# Mutations in an antibody Fv against a cupin domain protein

The target was a (S)-ureidoglycine aminohydrolase cupin domain-containing protein.

Target sequence: MIEHNVYFEGKVQSLGFNSDRGEATVGVCEPGTYTVPTDTEEHLTFLSGRGRVKLPDQDWKTINVGDTIVAPAGVEVIWEVAPGADACYFCLFR

Starting Fv, numbered sequentially along each chain: VH: QVQLTESGPGLVAPSQSLSITCTVSGFRLFHKEIHWVRQPPGKGLEWLVVIEPYGQKVYNSALKSRLSISKDNSKSQVFLKMNSLQTDDTAMYYCARDNQFSYWGQGTTLTVSS VL: DIELTQSPATLSVTPGDSVSLSCRASQSVGSRLHWYQQKSHESPRLLIKYASSLDSGIPSRFSGSGSGTDFTLSINSVETEDFGMYFCQQSYKYPYTFGGGTKLEIK

This is the structural model for those sequences.
Amino acid sequence: MIEHNVYFEGKVQSLGFNSDRGEATVGVCEPGTYTVPTDTEEHLTFLSGRGRVKLPDQDWKTINVGDTIVAPAGVEVIWEVAPGADACYFCLFR
Amino acid sequence: QVQLTESGPGLVAPSQSLSITCTVSGFRLFHKEIHWVRQPPGKGLEWLVVIEPYGQKVYNSALKSRLSISKDNSKSQVFLKMNSLQTDDTAMYYCARDNQFSYWGQGTTLTVSS
Amino acid sequence: DIELTQSPATLSVTPGDSVSLSCRASQSVGSRLHWYQQKSHESPRLLIKYASSLDSGIPSRFSGSGSGTDFTLSINSVETEDFGMYFCQQSYKYPYTFGGGTKLEIK
């Protein structure tokens, strides 16, 4: 079943679904900085927009469209979407 | 199967505090938003508050000074607290999942009476 | 806050009649409007989500239409189990709000 999810007072929203590669979401983010906890390992692919990510114990990394970021289970990841446009992503849960 | 179950004190005196619990099963609370909605006897529905998957909270401004919401993901429980109860807080209290309220609990009745 | 006005307040019909219930929003809510049925002593039940999408397990005699500010719930050939209260709700902007309800009752 396709399920709509709302985060950060509506600034981030996603549709959850069962993909041919397992549980996934497609989402959009308004410009801003978001601290996102992980339950399981996540593989997030950036589809549109400008941003950067800070994984645990790492420096900020610019995210290019088409890049996939692997976030370990049980951590906090900081996502930043640059001003001027919303961002779009695809996430697989592992 | 998705289930939500509310539990609360039933009867409370004016000026005291309400604590009610929504216990969920069939899904991971970490991934889903939970809302509280109330319905006074014979009346319509009033949205109270949401707690989002990552812990962000949005309160109905009319009640914001008296409400607090929290959750424990590991226990699959969401907690609603309301202070300074008045007789017009008498209602059925529901928890519900998703912004289109796909799933509702059975509700728990609160009566505020001296 | 976005106010939802439902009309009529009460609708008396005979089983087999077809009916339409109205919900009007004080400002556009796009398609983020949902319909619920509530029978006596029961929790609300989601019927229609996102203006026109029938929820799983809901009979096909129910349908929804509209966008923006004007929305309609239609019941083709009312059955005896359909009598009760009907509410609309918007999820476009906090605070989420409900309409005052339409009572569908037997004539």
């Amino acid at each position: 079943m396709i399920e709509h999810n709302v985060y950060f007072e509506g600034k981030v929203q996603s549709l959850g679904f069962n993909s041919d590669r397992g549980e996934a979401t497609v989402g959009v983010c308004e410009p801003g900085t978001y601290t996102v906890p992980t339950d399981t390992e996540e593989h997030l692919t950036f589809l549109s927009g400008r941003g950067r990510v800070k994984l645990p114990d790492q420096d900020w990394k610019t995210i290019n469209v088409g890049d996939t970021i692997v976030a370990p289970a049980g951590v906090e990841v900081i996502w930043e979407v640059a001003p001027g446009a919303d961002a779009c992503y695809f996430c697989l849960f592992r | 199967q998705v289930q939500l179950t509310e539990s609360g004190p039933g009867l409370v005196a004016p000026s005291q505090s309400l604590s009610i619990t929504c216990t969920v099963s069939g899904f991971r609370l970490f991934h889903k938003e939970i809302h509280w909605v109330r319905q006074p006897p014979g009346k319509g529905l009033e949205w109270l508050v949401v707690i989002e998957p990552y812990g962000q909270k949005v309160y109905n401004s009319a009640l914001k000074s008296r409400l607090s919401i929290s959750k424990d993901n590991s226990k699959s429980q969401v907690f609603l607290k309301m202070n300074s109860l008045q007789t017009d807080d008498t209602a059925m209290y529901y928890c519900a999942r998703d912004n289109q309220f796909s799933y509702w609990g059975q509700g728990t009745t609160l009566t505020v009476s001296s | 806050d976005i106010e939802l006005t439902q009309s009529p307040a009460t609708l008396s019909v005979t089983p087999g009649d077809s009916v339409s219930l109205s919900c009007r929003a004080s400002q556009s809510v796009g398609s983020r409007l949902h319909w619920y049925q509530q029978k006596s002593h029961e929790s609300p039940r989601l019927l229609i989500k996102y203006a026109s999408s029938l929820d799983s397990g809901i009979p096909s005699r129910f349908s929804g239409s509209g966008s923006g500010t004007d929305f309609t719930l239609s019941i083709n050939s009312v059955e005896t189990e359909d009598f009760g209260m009907y509410f609309c709700q918007q999820s476009y902007k906090y605070p989420y709000t409900f309409g005052g309800g339409t009572k569908l009752e037997i004539k």

All structures and binding outcomes below were computed, not measured.

## Light-chain Y96R

Here Y96R lowered predicted binding. Light-chain Y96, in CDR-L3, had no consistent contact with the target, yet with arginine the complex could not be modeled reliably. Direct contacts did not explain the loss, and the starting Fv remained the working design.

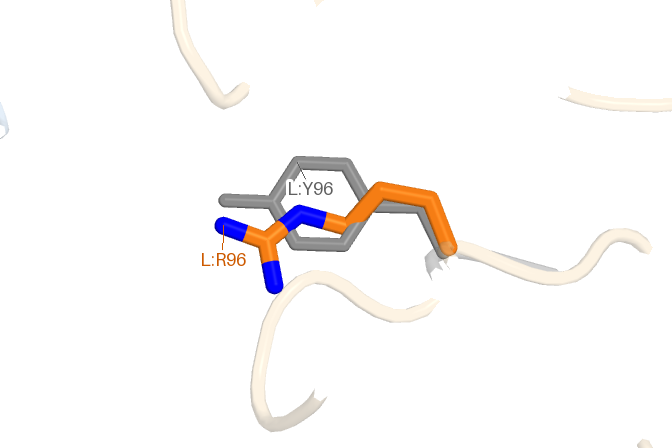
Light-chain Y96R overlaid on the earlier pose, with the old side chain gray and the new one orange; target residues, blue in close-ups, were too distant to draw. In every panel, a dashed line is a polar contact in that particular model; the description keeps to bonds found in a majority of the models.

## Heavy-chain H31R

Consider H31R, which was predicted to worsen binding. Heavy-chain H31, in CDR-H1, only grazed target N5 and D39, and the variant had no dependable binding mode. A nearby aspartate was apparently not enough to make a longer, positively charged side chain useful.

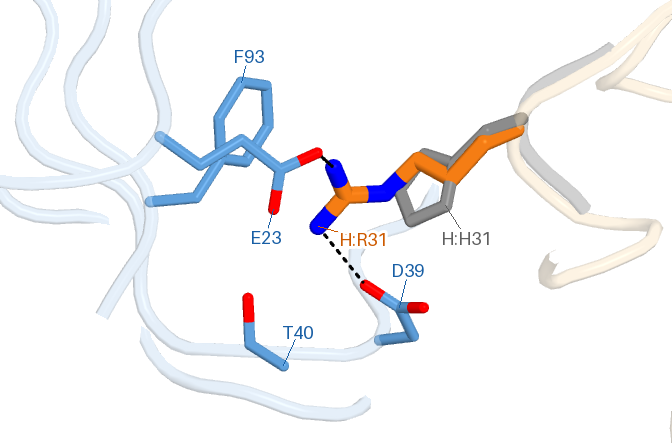
Heavy-chain H31R with target E23, D39, T40 and F93.

## Heavy-chain P53M

Modeling suggested that, upon P53M, the binder lost much of its affinity. Heavy-chain P53, in CDR-H2, had rested against target Y7, whereas the variant's placement was uncertain. Proline may both shape the loop and give the aromatic ring a compact surface to lean on.

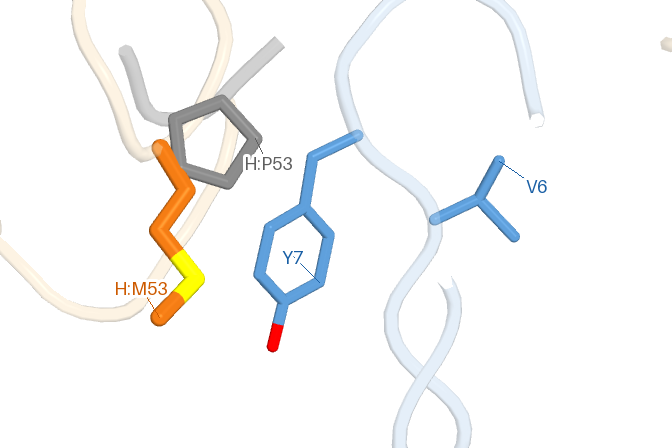
Heavy-chain P53M with target V6 and Y7.

## Heavy-chain F30S

For F30S, the predicted outcome was a large loss of affinity. Heavy-chain F30, in CDR-H1, had lain across target strand residues P37, T38 and D39. Serine gave no reliable complex, probably because a small polar group cannot cover that surface.

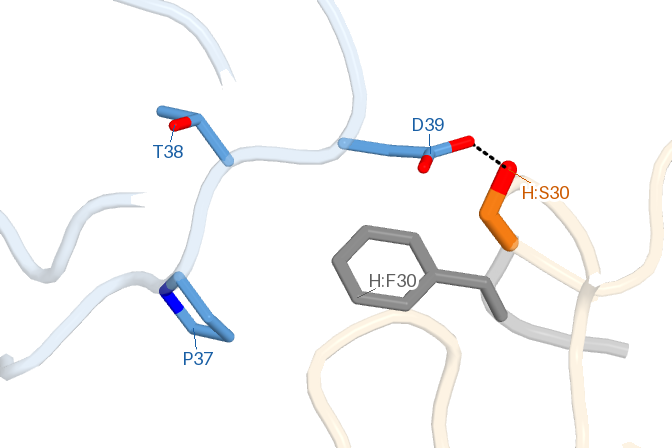
Heavy-chain F30S with target P37, T38 and D39.

## Heavy-chain F30L

F30L made a much worse binder in the predictions. Leucine kept the position hydrophobic, but the Fv no longer docked convincingly. This suggested that packing against target P37 to D39 depended on the size or flatness of the phenyl ring, beyond its hydrophobicity.

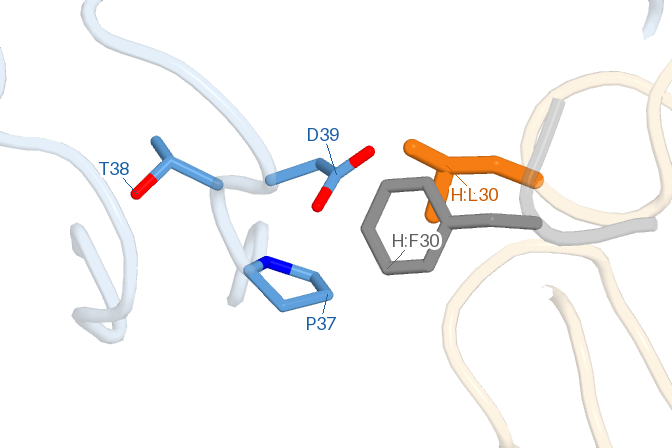
Heavy-chain F30L beside target P37, T38 and D39.

## Heavy-chain F30V/V58Y

The binder was changed by F30V/V58Y, and severe impairment of predicted binding followed. The pair removed the ring lying on target P37 to D39 and enlarged the CDR-H2 residue touching target E9. No trustworthy pose emerged. The earlier losses at heavy-chain F30 suggested that F30V could suffice, leaving the effect of V58Y unknown.

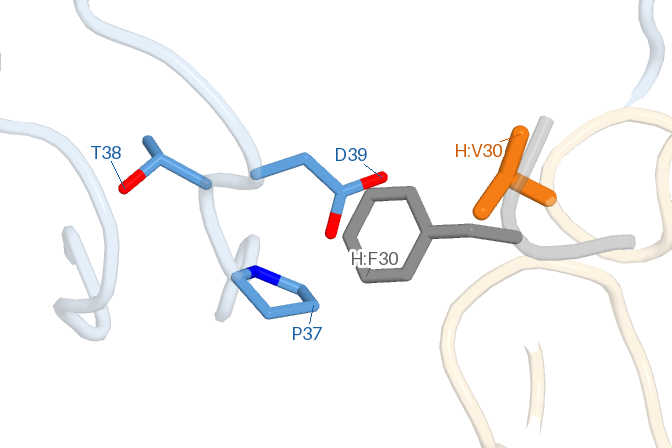
Heavy-chain F30V with target P37, T38 and D39.

## Heavy-chain V58T

Here V58T sharply lowered predicted binding. Heavy-chain V58 had packed against target loop residue E9, and the variant could not be placed with confidence. Threonine is about the size of valine but trades a methyl for a hydroxyl, so nonpolar character may matter here, even beside a charged residue.

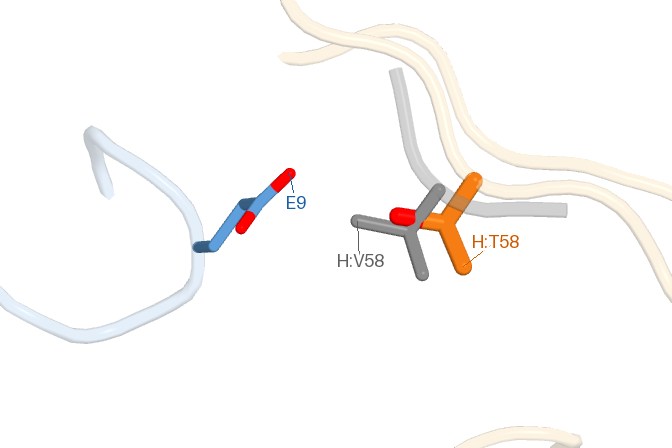
Heavy-chain V58T with target E9.

## Heavy-chain Y54L

Consider Y54L, which greatly worsened modeled binding. Heavy-chain Y54, in CDR-H2, had bridged two target segments, touching Y7 and F8 in one and V36 and P37 in the other. Leucine left the pose unresolved, plausibly because it lacks the reach and aromatic face to span both.

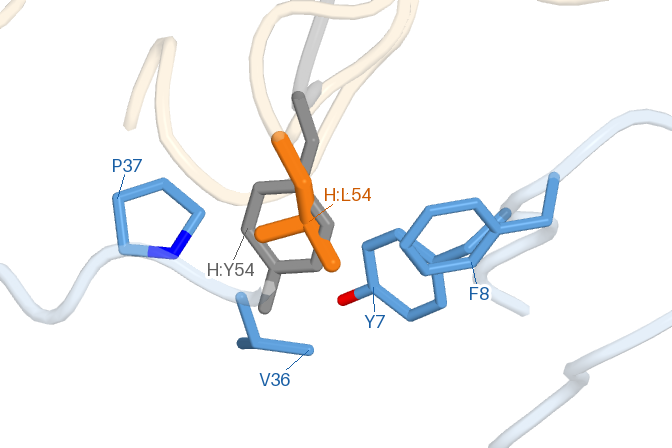
Heavy-chain Y54L with target Y7, F8, V36 and P37.

## Heavy-chain R28Y

Modeling suggested that R28Y cost the binder a great deal of affinity. Heavy-chain R28, in CDR-H1, had formed a salt bridge with target D39. Neutral tyrosine cannot supply that charge pairing, which may be why no well-defined complex was found.

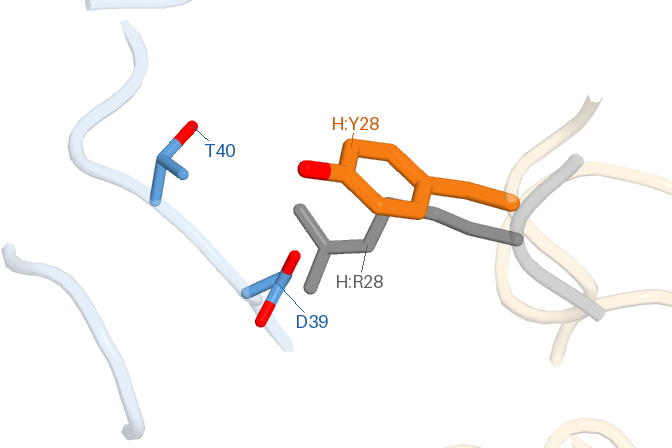
Heavy-chain R28Y with target D39 and T40.

## Heavy-chain N99S

The predicted outcome for N99S was a steep drop in affinity. Heavy-chain N99, in CDR-H3, had hydrogen-bonded to target H4, while the variant's contacts could not be established. Serine is also polar, but may be too short to stand in for the amide.

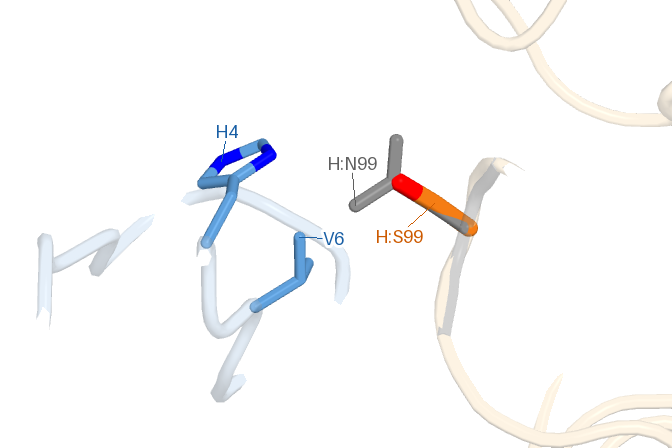
Heavy-chain N99S overlaid on the earlier pose, with target H4 and V6.

## Heavy-chain E33Q/P53I

E33Q/P53I gave a far worse predicted binder. Heavy-chain E33, in CDR-H1, had hydrogen-bonded to the backbone of target V6, and heavy-chain P53 had contacted target Y7. The variant lacked a credible pose, and the effect of losing the charge could not be separated from that of losing the proline.

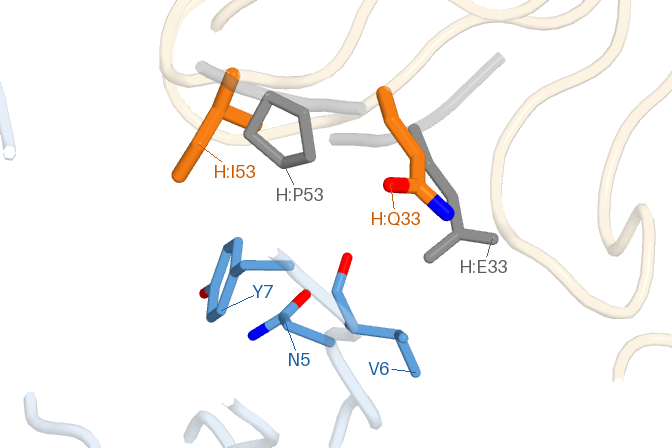
Heavy-chain E33Q/P53I with target N5, V6 and Y7.

## Light-chain Y94N

Changing the binder by Y94N strongly impaired computed binding. Light-chain Y94, in CDR-L3, had leaned on target E9, and with asparagine the docking became unreliable. This variant alone could not show whether the ring was missed or asparagine itself suited the loop poorly. The working design was still the starting Fv.

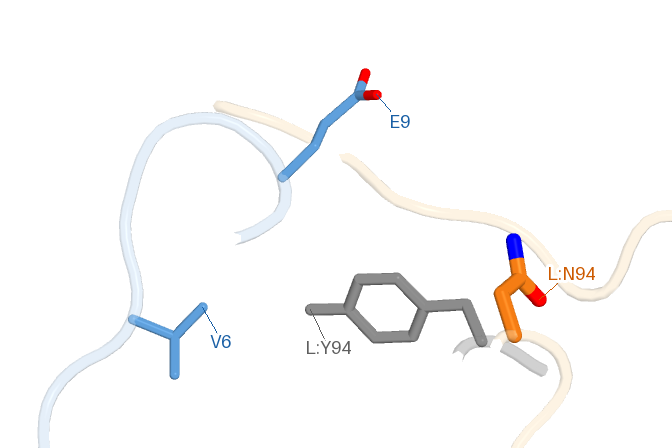
Light-chain Y94N overlaid on the earlier pose, with target V6 and E9.

## Heavy-chain D98N

Here D98N greatly raised predicted binding. Heavy-chain D98, in CDR-H3, had made no lasting target contact. Asparagine hydrogen-bonded to target E3, N5 and the backbone of H4, and also packed against E3. The amide has nearly the same shape as the carboxylate but can donate hydrogen bonds, and removing the negative charge probably eased repulsion from target E3.

Elsewhere, heavy-chain K32 gained packing against target E3, while hydrogen bonds from light-chain R32 to target Q13 and from light-chain Y50 to target H4 were lost. This variant became the working design.

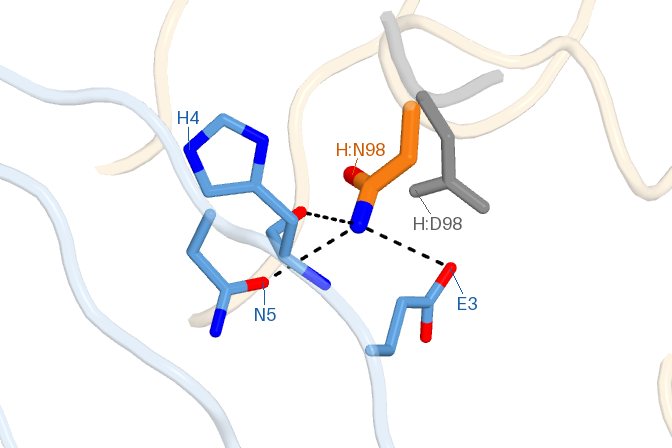
Heavy-chain D98N with target E3, H4 and N5.

## Heavy-chain R28K/light-chain Y50W

Consider R28K/Y50W, which improved predicted binding over the working design. Heavy-chain K28 preserved the salt bridge with target D39. In CDR-L2, light-chain Y50 had only brushed target H4, whereas tryptophan packed against it. Light-chain R32 also regained its hydrogen bond to target Q13.

The larger indole may reach the histidine more easily, but neither mutation was tested alone, so the gain belonged to the pair. Both joined D98N in the working design.

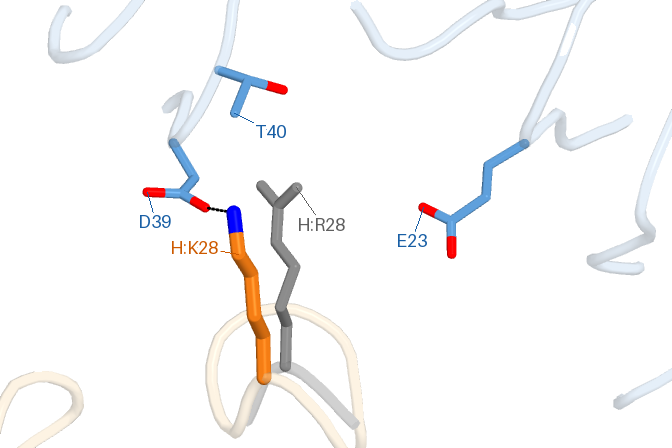
Heavy-chain R28K with target E23, D39 and T40.

## Heavy-chain E33V

Modeling suggested that, upon E33V, affinity fell far below that of the working design. Heavy-chain E33 had hydrogen-bonded to the backbone of target V6, which a valine side chain cannot do. Losing that hold on the strand may explain why the variant had no clear binding mode.

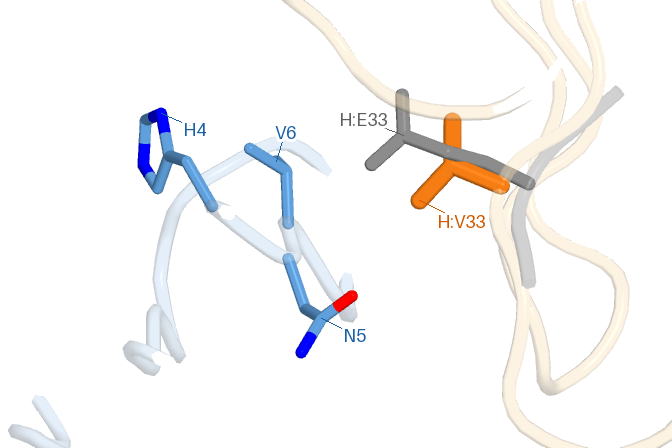
Heavy-chain E33V with target H4, N5 and V6.

## Light-chain Y94Q

For Y94Q, the prediction was essentially no change in affinity. Glutamine gave up the tyrosine's packing on target E9 and made no stable contact of its own, so that packing appeared dispensable here. The contacts did not explain the contrast with Y94N, which was tested on a different working design. Y94Q was not carried forward.

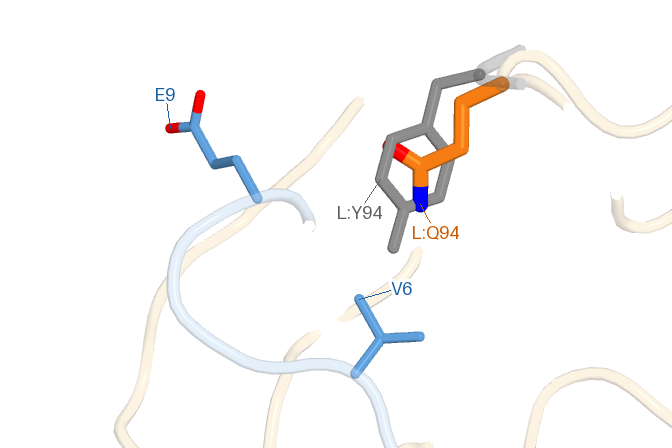
Light-chain Y94Q with target V6 and E9.

## Heavy-chain Y54L/N98D

The binder was changed by Y54L/N98D, and predicted binding was heavily impaired. The pair removed both the ring spanning target Y7, F8, V36 and P37 and the amide bonded to target E3, H4 and N5, leaving no convincing complex. Given the earlier single mutations at these positions, both probably contributed.

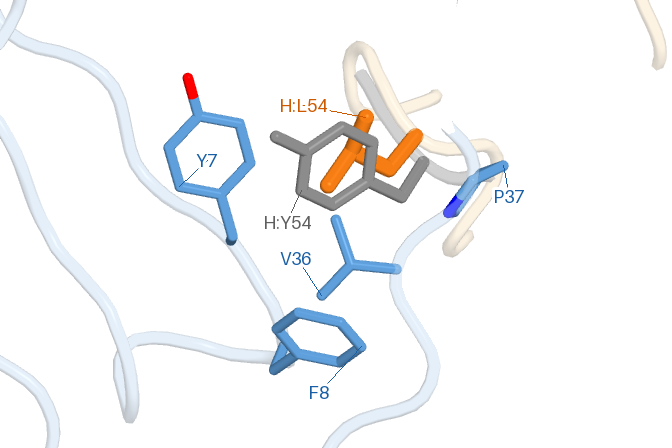
Heavy-chain Y54L beside target Y7, F8, V36 and P37.

## Heavy-chain R28K/D98N with light-chain Y50W

The best design overall carried these three mutations. It had a confidently modeled interface and was predicted to bind far better than the starting Fv.

Final sequence: VH: QVQLTESGPGLVAPSQSLSITCTVSGFKLFHKEIHWVRQPPGKGLEWLVVIEPYGQKVYNSALKSRLSISKDNSKSQVFLKMNSLQTDDTAMYYCARNNQFSYWGQGTTLTVSS VL: DIELTQSPATLSVTPGDSVSLSCRASQSVGSRLHWYQQKSHESPRLLIKWASSLDSGIPSRFSGSGSGTDFTLSINSVETEDFGMYFCQQSYKYPYTFGGGTKLEIK

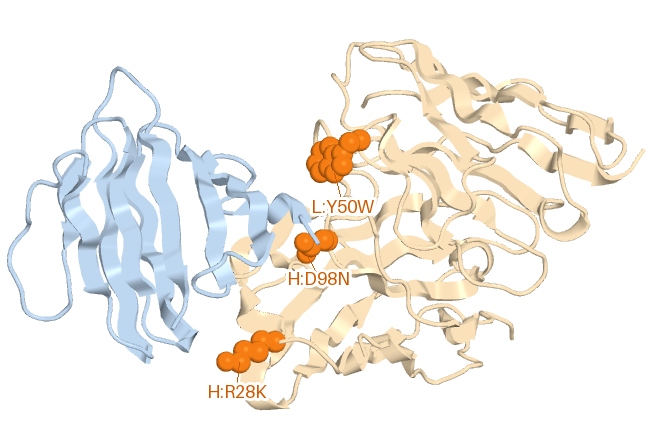
The whole final complex, with the target pale blue, the binder pale orange and the side chains that differ from the start as orange spheres.

The predictions favored polar partners along the target strand from E3 to V6. The clearest preference was for a neutral amide at heavy-chain position 98, alongside asparagine at 99 and glutamate at 33. Heavy-chain K32 and R97 formed salt bridges with target E3, and heavy-chain E52 bonded to the backbone of target F8 and E9, though these three were never varied.

Around target Y7 to E9 and V36 to D39, the models favored aromatic rings at heavy-chain positions 30 and 54, proline at 53, valine at 58 and a positive charge at 28. Light-chain W50 against target H4 was favored in combination with heavy-chain K28, and light-chain position 94 accepted tyrosine or glutamine in the final design.

In the heavy chain, the predictions argued against an acid at 98, smaller nonaromatic residues at 30 or 54, and tyrosine at 28 or valine at 33 in place of a charge. They also disfavored heavy-chain H31R and P53M, light-chain Y94N and Y96R, and even the conservative-looking heavy-chain V58T and N99S.